Mutations in a minibinder against a betaproteobacterial MFS transporter

Target, an MFS transporter from Betaproteobacteria (possibly a single domain of it): MSQRTDFAFLHTLRVRWAEVDLQKVVFNGHYLTYFDVAFTEYWRGTGLPGPLEQHAAGQELYARKATIEYHAPARFDDLIEVGVRCVRIGSSSMRFALAIFREAELLITGELVYVFAESATSTPQPVPAAWRQRLASIEKQPIEGLG

Starting binder, 76 residues: MKLRLKRRYPVRLFDGIELDVIQLVNPERGYWLHVDIWEQDGKVKVWVIDMNFEAELYEFDTYEEAEEFVKELANS

Structure prediction before any mutation:
């Protein structure tokens, strides 16, 4: 079970009116958007070259897989925290664990798998050594696949 | 190659270290360098990442020396 203290990084956002259904809870598809928003802020917080720099170099970090488990709903006007942490780096892939909290309550858990690839061909490329080094230095827990 | 400043902004890493991030570009060639400057262990560190995503670490005694080095990178 993911705990809030597992995450060095948490992004805070407020559930907006447009994101809830008639039952006053977040429609399930929006949780993927929350994951994507939080991942973007996570990456900014690494200080590594972002998607614009990657694209200019002919590369991209594209999503290969997302998983989401719903434990409890977020509701309109909740202040939620989306935790992101890197759990594994393979040859060209990176796996991130995510969780969404409302105060002490775990609402959502999930996973994002990204592949570093050449944009024009979708050919996987090695995750740069500099990225492995930076991510290893800032995460609270060891990243699988580094060594 | 001559590079121009694209943007410069702070980033606070998860462990509390504050980076001064400097992005240098040659817009006509679509070429960039991504540079982080920070203070650690009594030194000023400069991490230069190029478009191959290869990185080089440099160390200086003062922030002024580090900034001068970055200016030299931009004009080389």
């Amino acid at each position: 079970m993911s705990q809030r203290t597992d995450f060095a990084f948490l992004h805070t956002l407020r559930v907006r009116w447009a994101e809830v259904d008639l039952q006053k809870v977040v429609f399930n598809g929006h949780y993927l958007t929350y994951f994507d928003v939080a991942f973007t802020e996570y990456w900014r917080g690494t200080g590594l070259p972002g998607p614009l720099e990657q694209h200019a170099a002919g590369q991209e970090l594209y999503a290969r897989k997302a998983t989401i488990e719903y434990h409890a709903p977020a509701r309109f006007d909740d202040l939620i925290e989306v935790g992101v942490r890197c759990v594994r780096i393979g040859s060209s892939s990176m796996r991130f664990a995510l969780a969404i909290f409302r105060e002490a309550e775990l609402l959502i858990t999930g996973e994002l798998v990204y592949v570093f690839a050449e944009s024009a061909t979708s050919t996987p490329q090695p995750v740069p050594a500099a990225w492995r080094q930076r991510l290893a230095s800032i995460e609270k827990q060891p990243i699988e696949g580094l060594g | 190659m001559k590079l121009r400043l694209k943007r410069r902004y702070p980033v606070r890493l998860f462990d509390g270290i504050e980076l001064d991030v400097i992005q240098l570009v040659n817009p006509e060639r679509g070429y960039w360098l991504h540079v982080d400057i920070w203070e650690q262990d009594g030194k000023v560190k400069v991490w230069v990442i190029d478009m191959n995503f290869e990185a080089e670490l440099y160390e200086f005694d003062t922030y002024e020396e580090a900034e001068e080095f970055v200016k030299e990178l931009a004009n080389s």

The site is largely helical. It includes target Tyr42 to Thr46, the following loop from Gly47 to Pro49, the stretch from Glu53 to Ala57, and a helix carrying Ala130, Trp131, Arg134 and Ile138. The binder faces it with a beta sheet and adjoining loops. Every structure and every verdict on binding here comes from computation, not experiment. Each variant is made from and compared with the incumbent, the best design so far.

F14S changes a binder loop residue whose ring lies against target Ala8, Phe9, Tyr42, Gly45 and Ile138. The predicted effect on binding is strongly unfavorable. The variant cannot be placed reliably on the target, probably because serine is too small and polar for this mostly nonpolar patch.

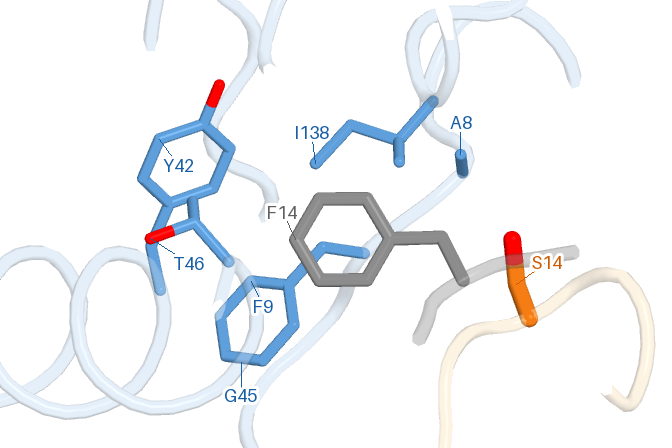
F14S overlaid on the incumbent's pose near target Phe9, Tyr42 and Ile138, with the old side chain gray, the new one orange and target residues blue. In every panel, a dashed line is a polar contact in that particular model; some don't hold up in repeat predictions, and the text doesn't count them.

W32H alters binder strand 3, where tryptophan rests on target Pro49 and Glu53 and hydrogen bonds to the Glu53 backbone. Introduced into the incumbent, the mutation is predicted to loosen binding greatly. No dependable pose emerges. Histidine can donate a hydrogen bond, but its smaller ring may be unable to reach that backbone while covering the proline.

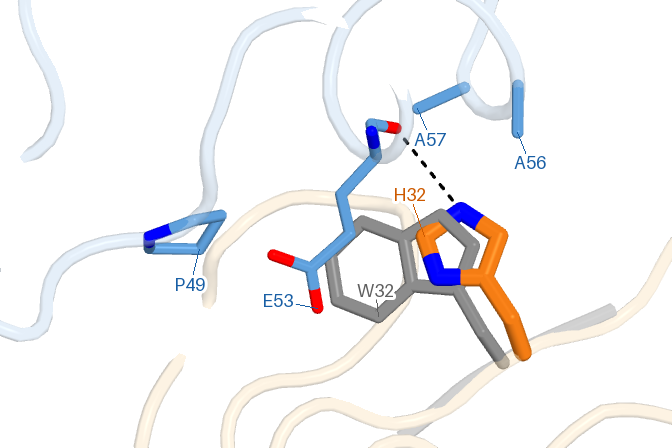
W32H beside target Pro49, Glu53, Ala56 and Ala57.

V11Y replaces a valine in binder strand 1 that touches target Gly45 and Gly47. Following the mutation, the modelled complex shows severely impaired binding, and its arrangement is uncertain. Glycines let the target backbone come close, which likely leaves no room for a tyrosine ring.

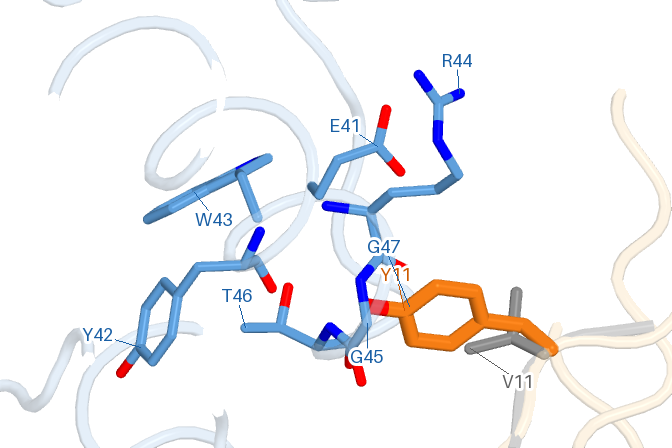
V11Y superimposed on the incumbent's pose, with target Glu41 through Gly47.

F53N removes a ring on binder strand 5 that nestles among target Pro49, Gln54, Ala57, Gln59, Phe116, Pro128 and Trp131. The variant is expected to bind far less strongly, and it finds no clear placement. A short amide presumably cannot fill a pocket lined partly with aromatic rings and prolines.

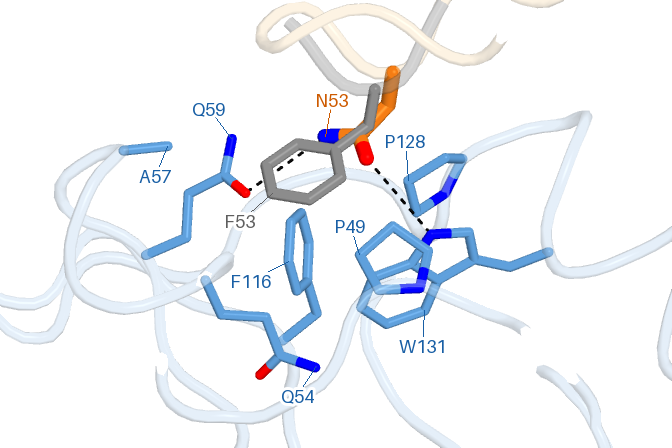
F53N among target Pro49, Phe116, Pro128, Trp131 and their neighbors.

H34M changes a histidine on binder strand 3 that hydrogen bonds to the backbone of target Gly47 and touches Pro49. It would seem to leave predicted affinity lower. Methionine keeps the proline contact but loses the hydrogen bond, a plausible cause. Packing also shifts elsewhere: binder Leu13 and Phe14 lose target Thr46 and Phe9, respectively, while binder Val21 and Met51 gain target Gly47 and Ala56, and Phe14 reaches target Lys140.

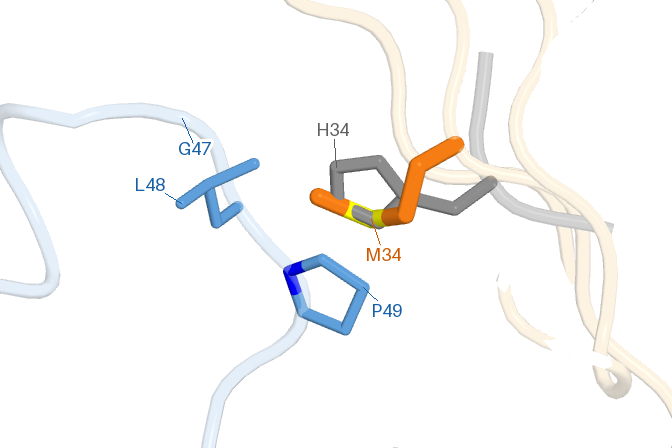
H34M next to target Gly47, Leu48 and Pro49.

V11D returns to the binder valine over target Gly45 and Gly47. Adding it should, by computation, make binding much weaker. The pose is unresolved. Aspartate is close to valine in size, so the likely cost is burying a charge near backbone carbonyls. Together with V11Y, this suggests a position that needs to be both compact and nonpolar.

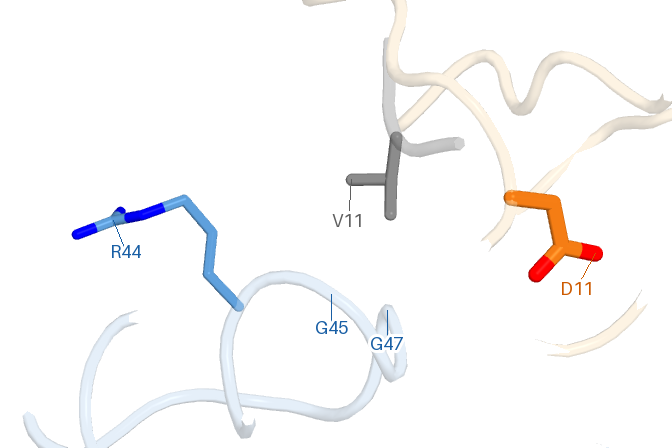
V11D laid over the incumbent's pose near target Arg44, Gly45 and Gly47.

K6H replaces the lysine on binder strand 1 that forms a salt bridge with target Glu53. Its computed effect on binding is unfavorable, with no trustworthy pose to inspect. Histidine is shorter and mostly neutral, so it may complement the glutamate less well. The starting design remains the incumbent.

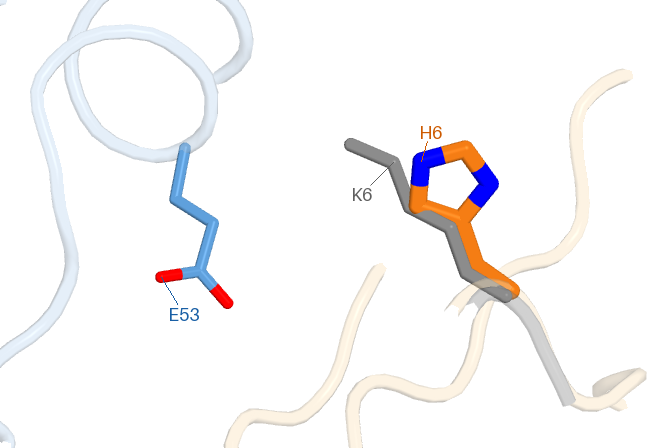
K6H with target Glu53.

W38Y and N52E arrive together, in binder strand 3 and a loop, where neither original residue has a lasting target contact. Built into the incumbent, the pair tightens predicted binding, and both are carried forward. Neither new side chain steadily touches the target. Elsewhere, binder Leu13 gains target Arg134, and binder His34 now touches and hydrogen bonds to target Glu53, which loses its salt bridge to binder Lys6. That bridge thus appears dispensable here. The benefit may be indirect and cannot be assigned to either mutation alone.

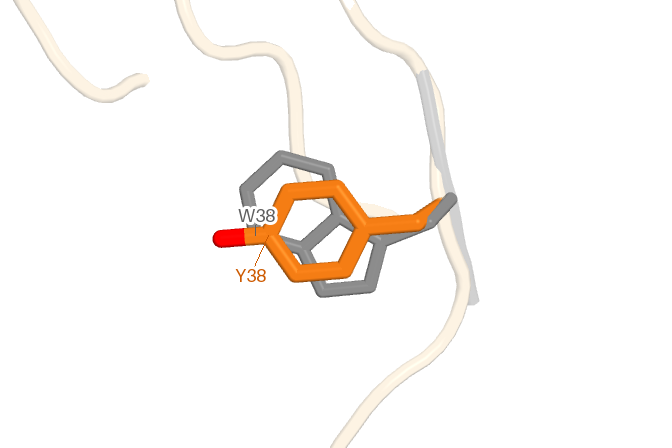
W38Y, with no target residue near enough to draw.

I49V shortens the isoleucine on binder strand 4 that leans on target Pro49. After this mutation, the complex shows greatly impaired binding in the prediction and has no well-defined pose. Only a methylene group is lost, which suggests that reach matters at this position.

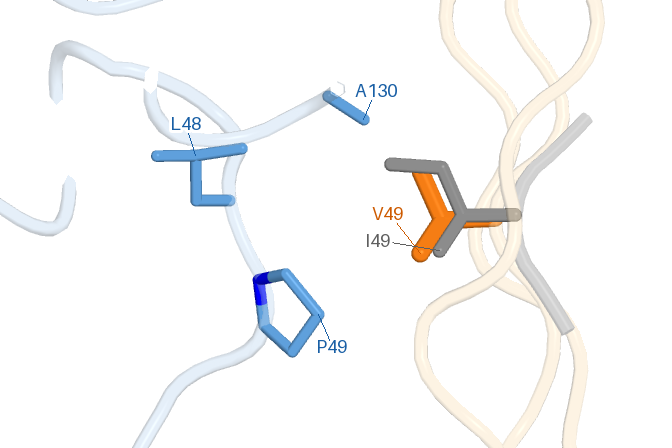
I49V facing target Leu48, Pro49 and Ala130.

W47F shrinks a ring system on binder strand 4 that, in the incumbent, contacts target Leu48, Ala130 and Arg134. The variant is predicted to bind much less strongly. Phenylalanine retains only Ala130, so the larger indole may be needed to span the gap between the target's loop and helix.

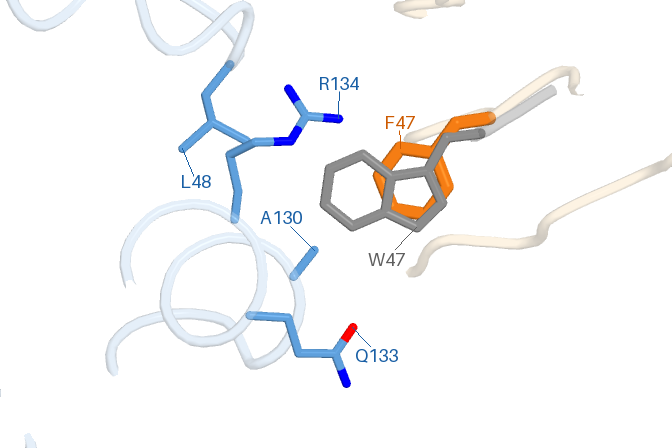
W47F with target Leu48, Ala130, Gln133 and Arg134.

D36N neutralizes the aspartate on binder strand 3 that forms a salt bridge with target Arg134. It appears to leave computed affinity higher, and the variant becomes the incumbent. Asparagine hydrogen bonds to Arg134 and also to the backbone of target Gly47, while binder Val11 loses touch with that glycine. Unlike a carboxylate, an amide both donates and accepts hydrogen bonds, which probably lets it link the loop and helix.

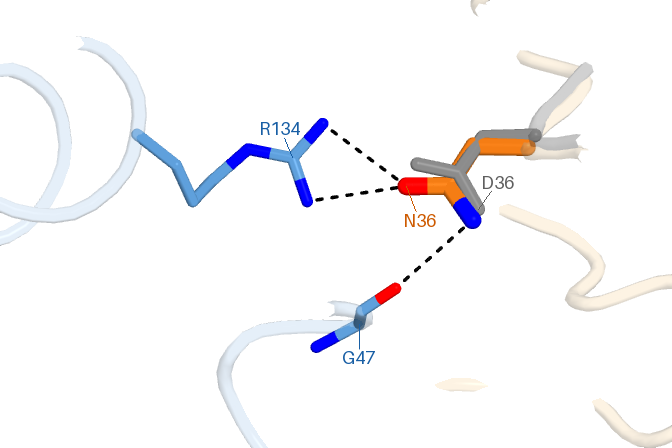
D36N with target Gly47 and Arg134.

D15F changes a binder loop aspartate that only grazes target Ser137 and Ile138. Adding it is expected to make binding far weaker. No reliable pose results, and such faint original contacts do not explain the loss. The aspartate may help shape the loop that presents binder Phe14.

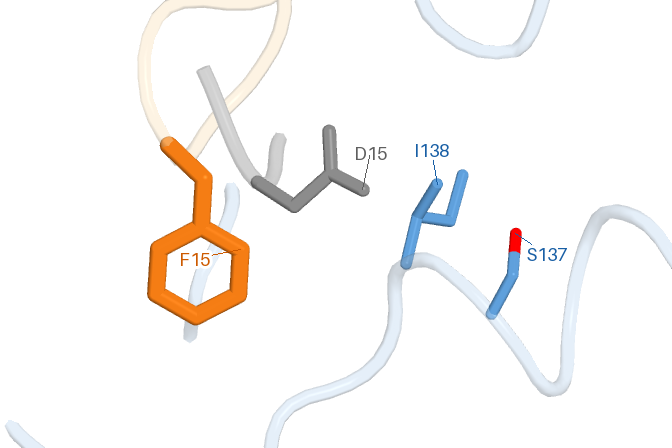
D15F overlaid on the incumbent's pose beside target Ser137 and Ile138.

W32H comes up again, now in an incumbent whose tryptophan touches target Ala57 as well as Pro49 and Glu53, still with its backbone hydrogen bond. The modelled effect on binding is strongly unfavorable. Histidine sits against target Glu53 and Ala56, giving up Pro49, Ala57 and the hydrogen bond. This supports the idea that the full span of the indole matters.

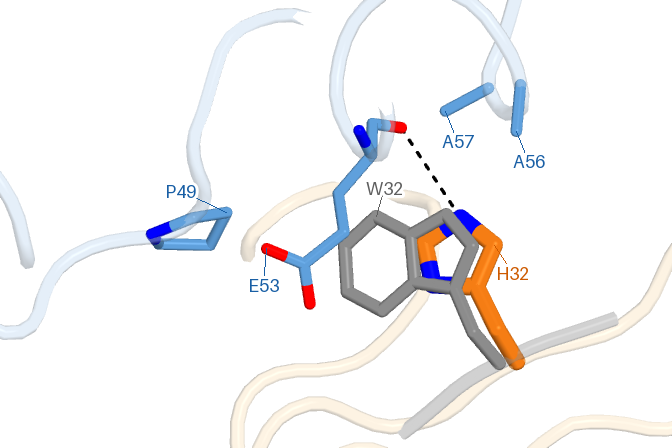
W32H in the newer background, with target Pro49, Glu53, Ala56 and Ala57.

Q40E adds a charge on binder strand 3, at a glutamine with no persistent target contact. Placed in the incumbent, the mutation roughly preserves predicted binding. Glutamate also stays clear of the target, which likely explains the indifference. It is not retained.

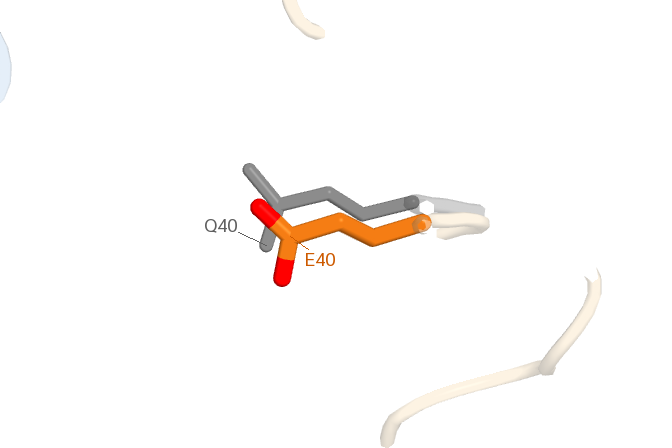
Q40E, with no target residue within drawing range.

F14H revisits the binder ring set against target Ala8, Phe9, Tyr42, Gly45 and Ile138. Following the change, the computed complex shows sharply impaired binding and no settled arrangement. Read alongside F14S, this implies that a ring alone is insufficient and that the patch prefers a hydrophobic one.

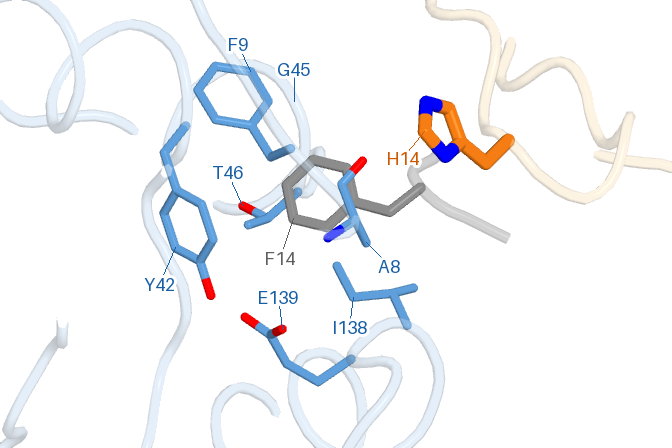
F14H superimposed on the incumbent's pose near target Ala8, Phe9, Tyr42 and Ile138.

S76Q changes the binder's C-terminal serine, which makes no stable contact with the target. The variant is predicted to bind about as strongly. Glutamine makes none either, as fits a position outside the interface, and the incumbent stands.

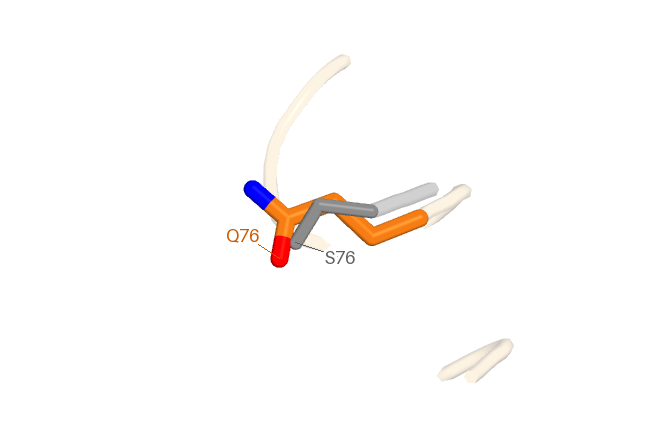
S76Q, with no target residue close enough to show.

I49M puts a longer, unbranched side chain where the binder's isoleucine meets target Pro49. It would seem to leave predicted affinity higher, and the mutation is kept. Methionine holds Pro49 and extends to target Trp131, consistent with the need for reach suggested by I49V. Binder Phe14 gains target Thr46, and binder Asp15 settles against target Ile138. Meanwhile, binder Trp47 loses target Ala130 and Arg134, and binder Phe53 loses target Pro49. Trp47 still touches target Leu48, so that may be the more important contact lost in W47F.

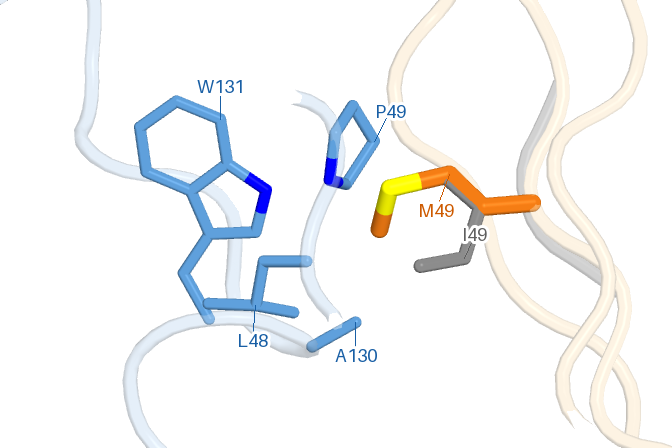
I49M near target Leu48, Pro49, Ala130 and Trp131.

N36F replaces the binder asparagine that hydrogen bonds to target Arg134 and the Gly47 backbone. Adding it should make modelled binding much weaker. The variant has no convincing placement. Phenylalanine offers none of the polar interactions of asparagine or aspartate and may also crowd the target loop.

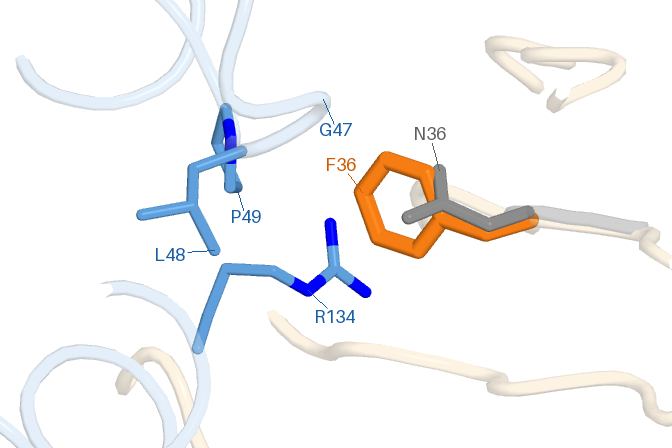
N36F laid over the incumbent's pose, with target Gly47, Leu48, Pro49 and Arg134.

The best design overall carries D36N, W38Y, I49M and N52E. It is predicted to bind far better than the start, and its interface is modelled with confidence.

Final binder: MKLRLKRRYPVRLFDGIELDVIQLVNPERGYWLHVNIYEQDGKVKVWVMDMEFEAELYEFDTYEEAEEFVKELANS

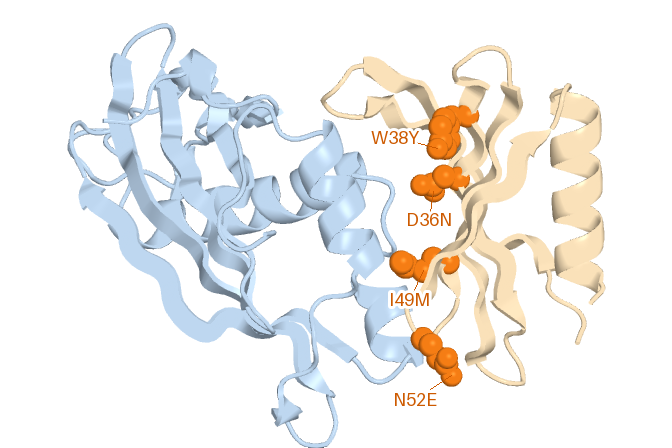
The whole final complex, with the target pale blue, the binder pale orange and the side chains changed by D36N, W38Y, I49M and N52E as orange spheres.

Against this target, the predictions favor hydrophobic aromatic anchors: binder Phe14 in the patch around target Phe9, Tyr42 and Ile138, and binder Phe53 in the pocket by target Phe116, Pro128 and Trp131. They favor full-sized tryptophans at binder position 32, over target Pro49 and Glu53, and position 47, against target Leu48. Binder position 49 does best with a nonpolar side chain long enough to reach target Trp131, with methionine ahead of isoleucine and valine far behind.

The backbone of target Gly47 appears to call for hydrogen bond partners. Binder His34 and Asn36 supply them while also engaging target Glu53 and Arg134, respectively. Binder position 11, close to target Gly45, suits a compact nonpolar residue such as valine. Binder Tyr38 and Glu52 are supported only as a pair, and the mutations tried at positions 40 and 76 make little difference.

The predictions disfavor smaller or more polar anchors, bulk or negative charge at binder position 11, histidine in place of binder Lys6, and swapping the binder's polar residues at positions 15, 34 and 36 for hydrophobic ones.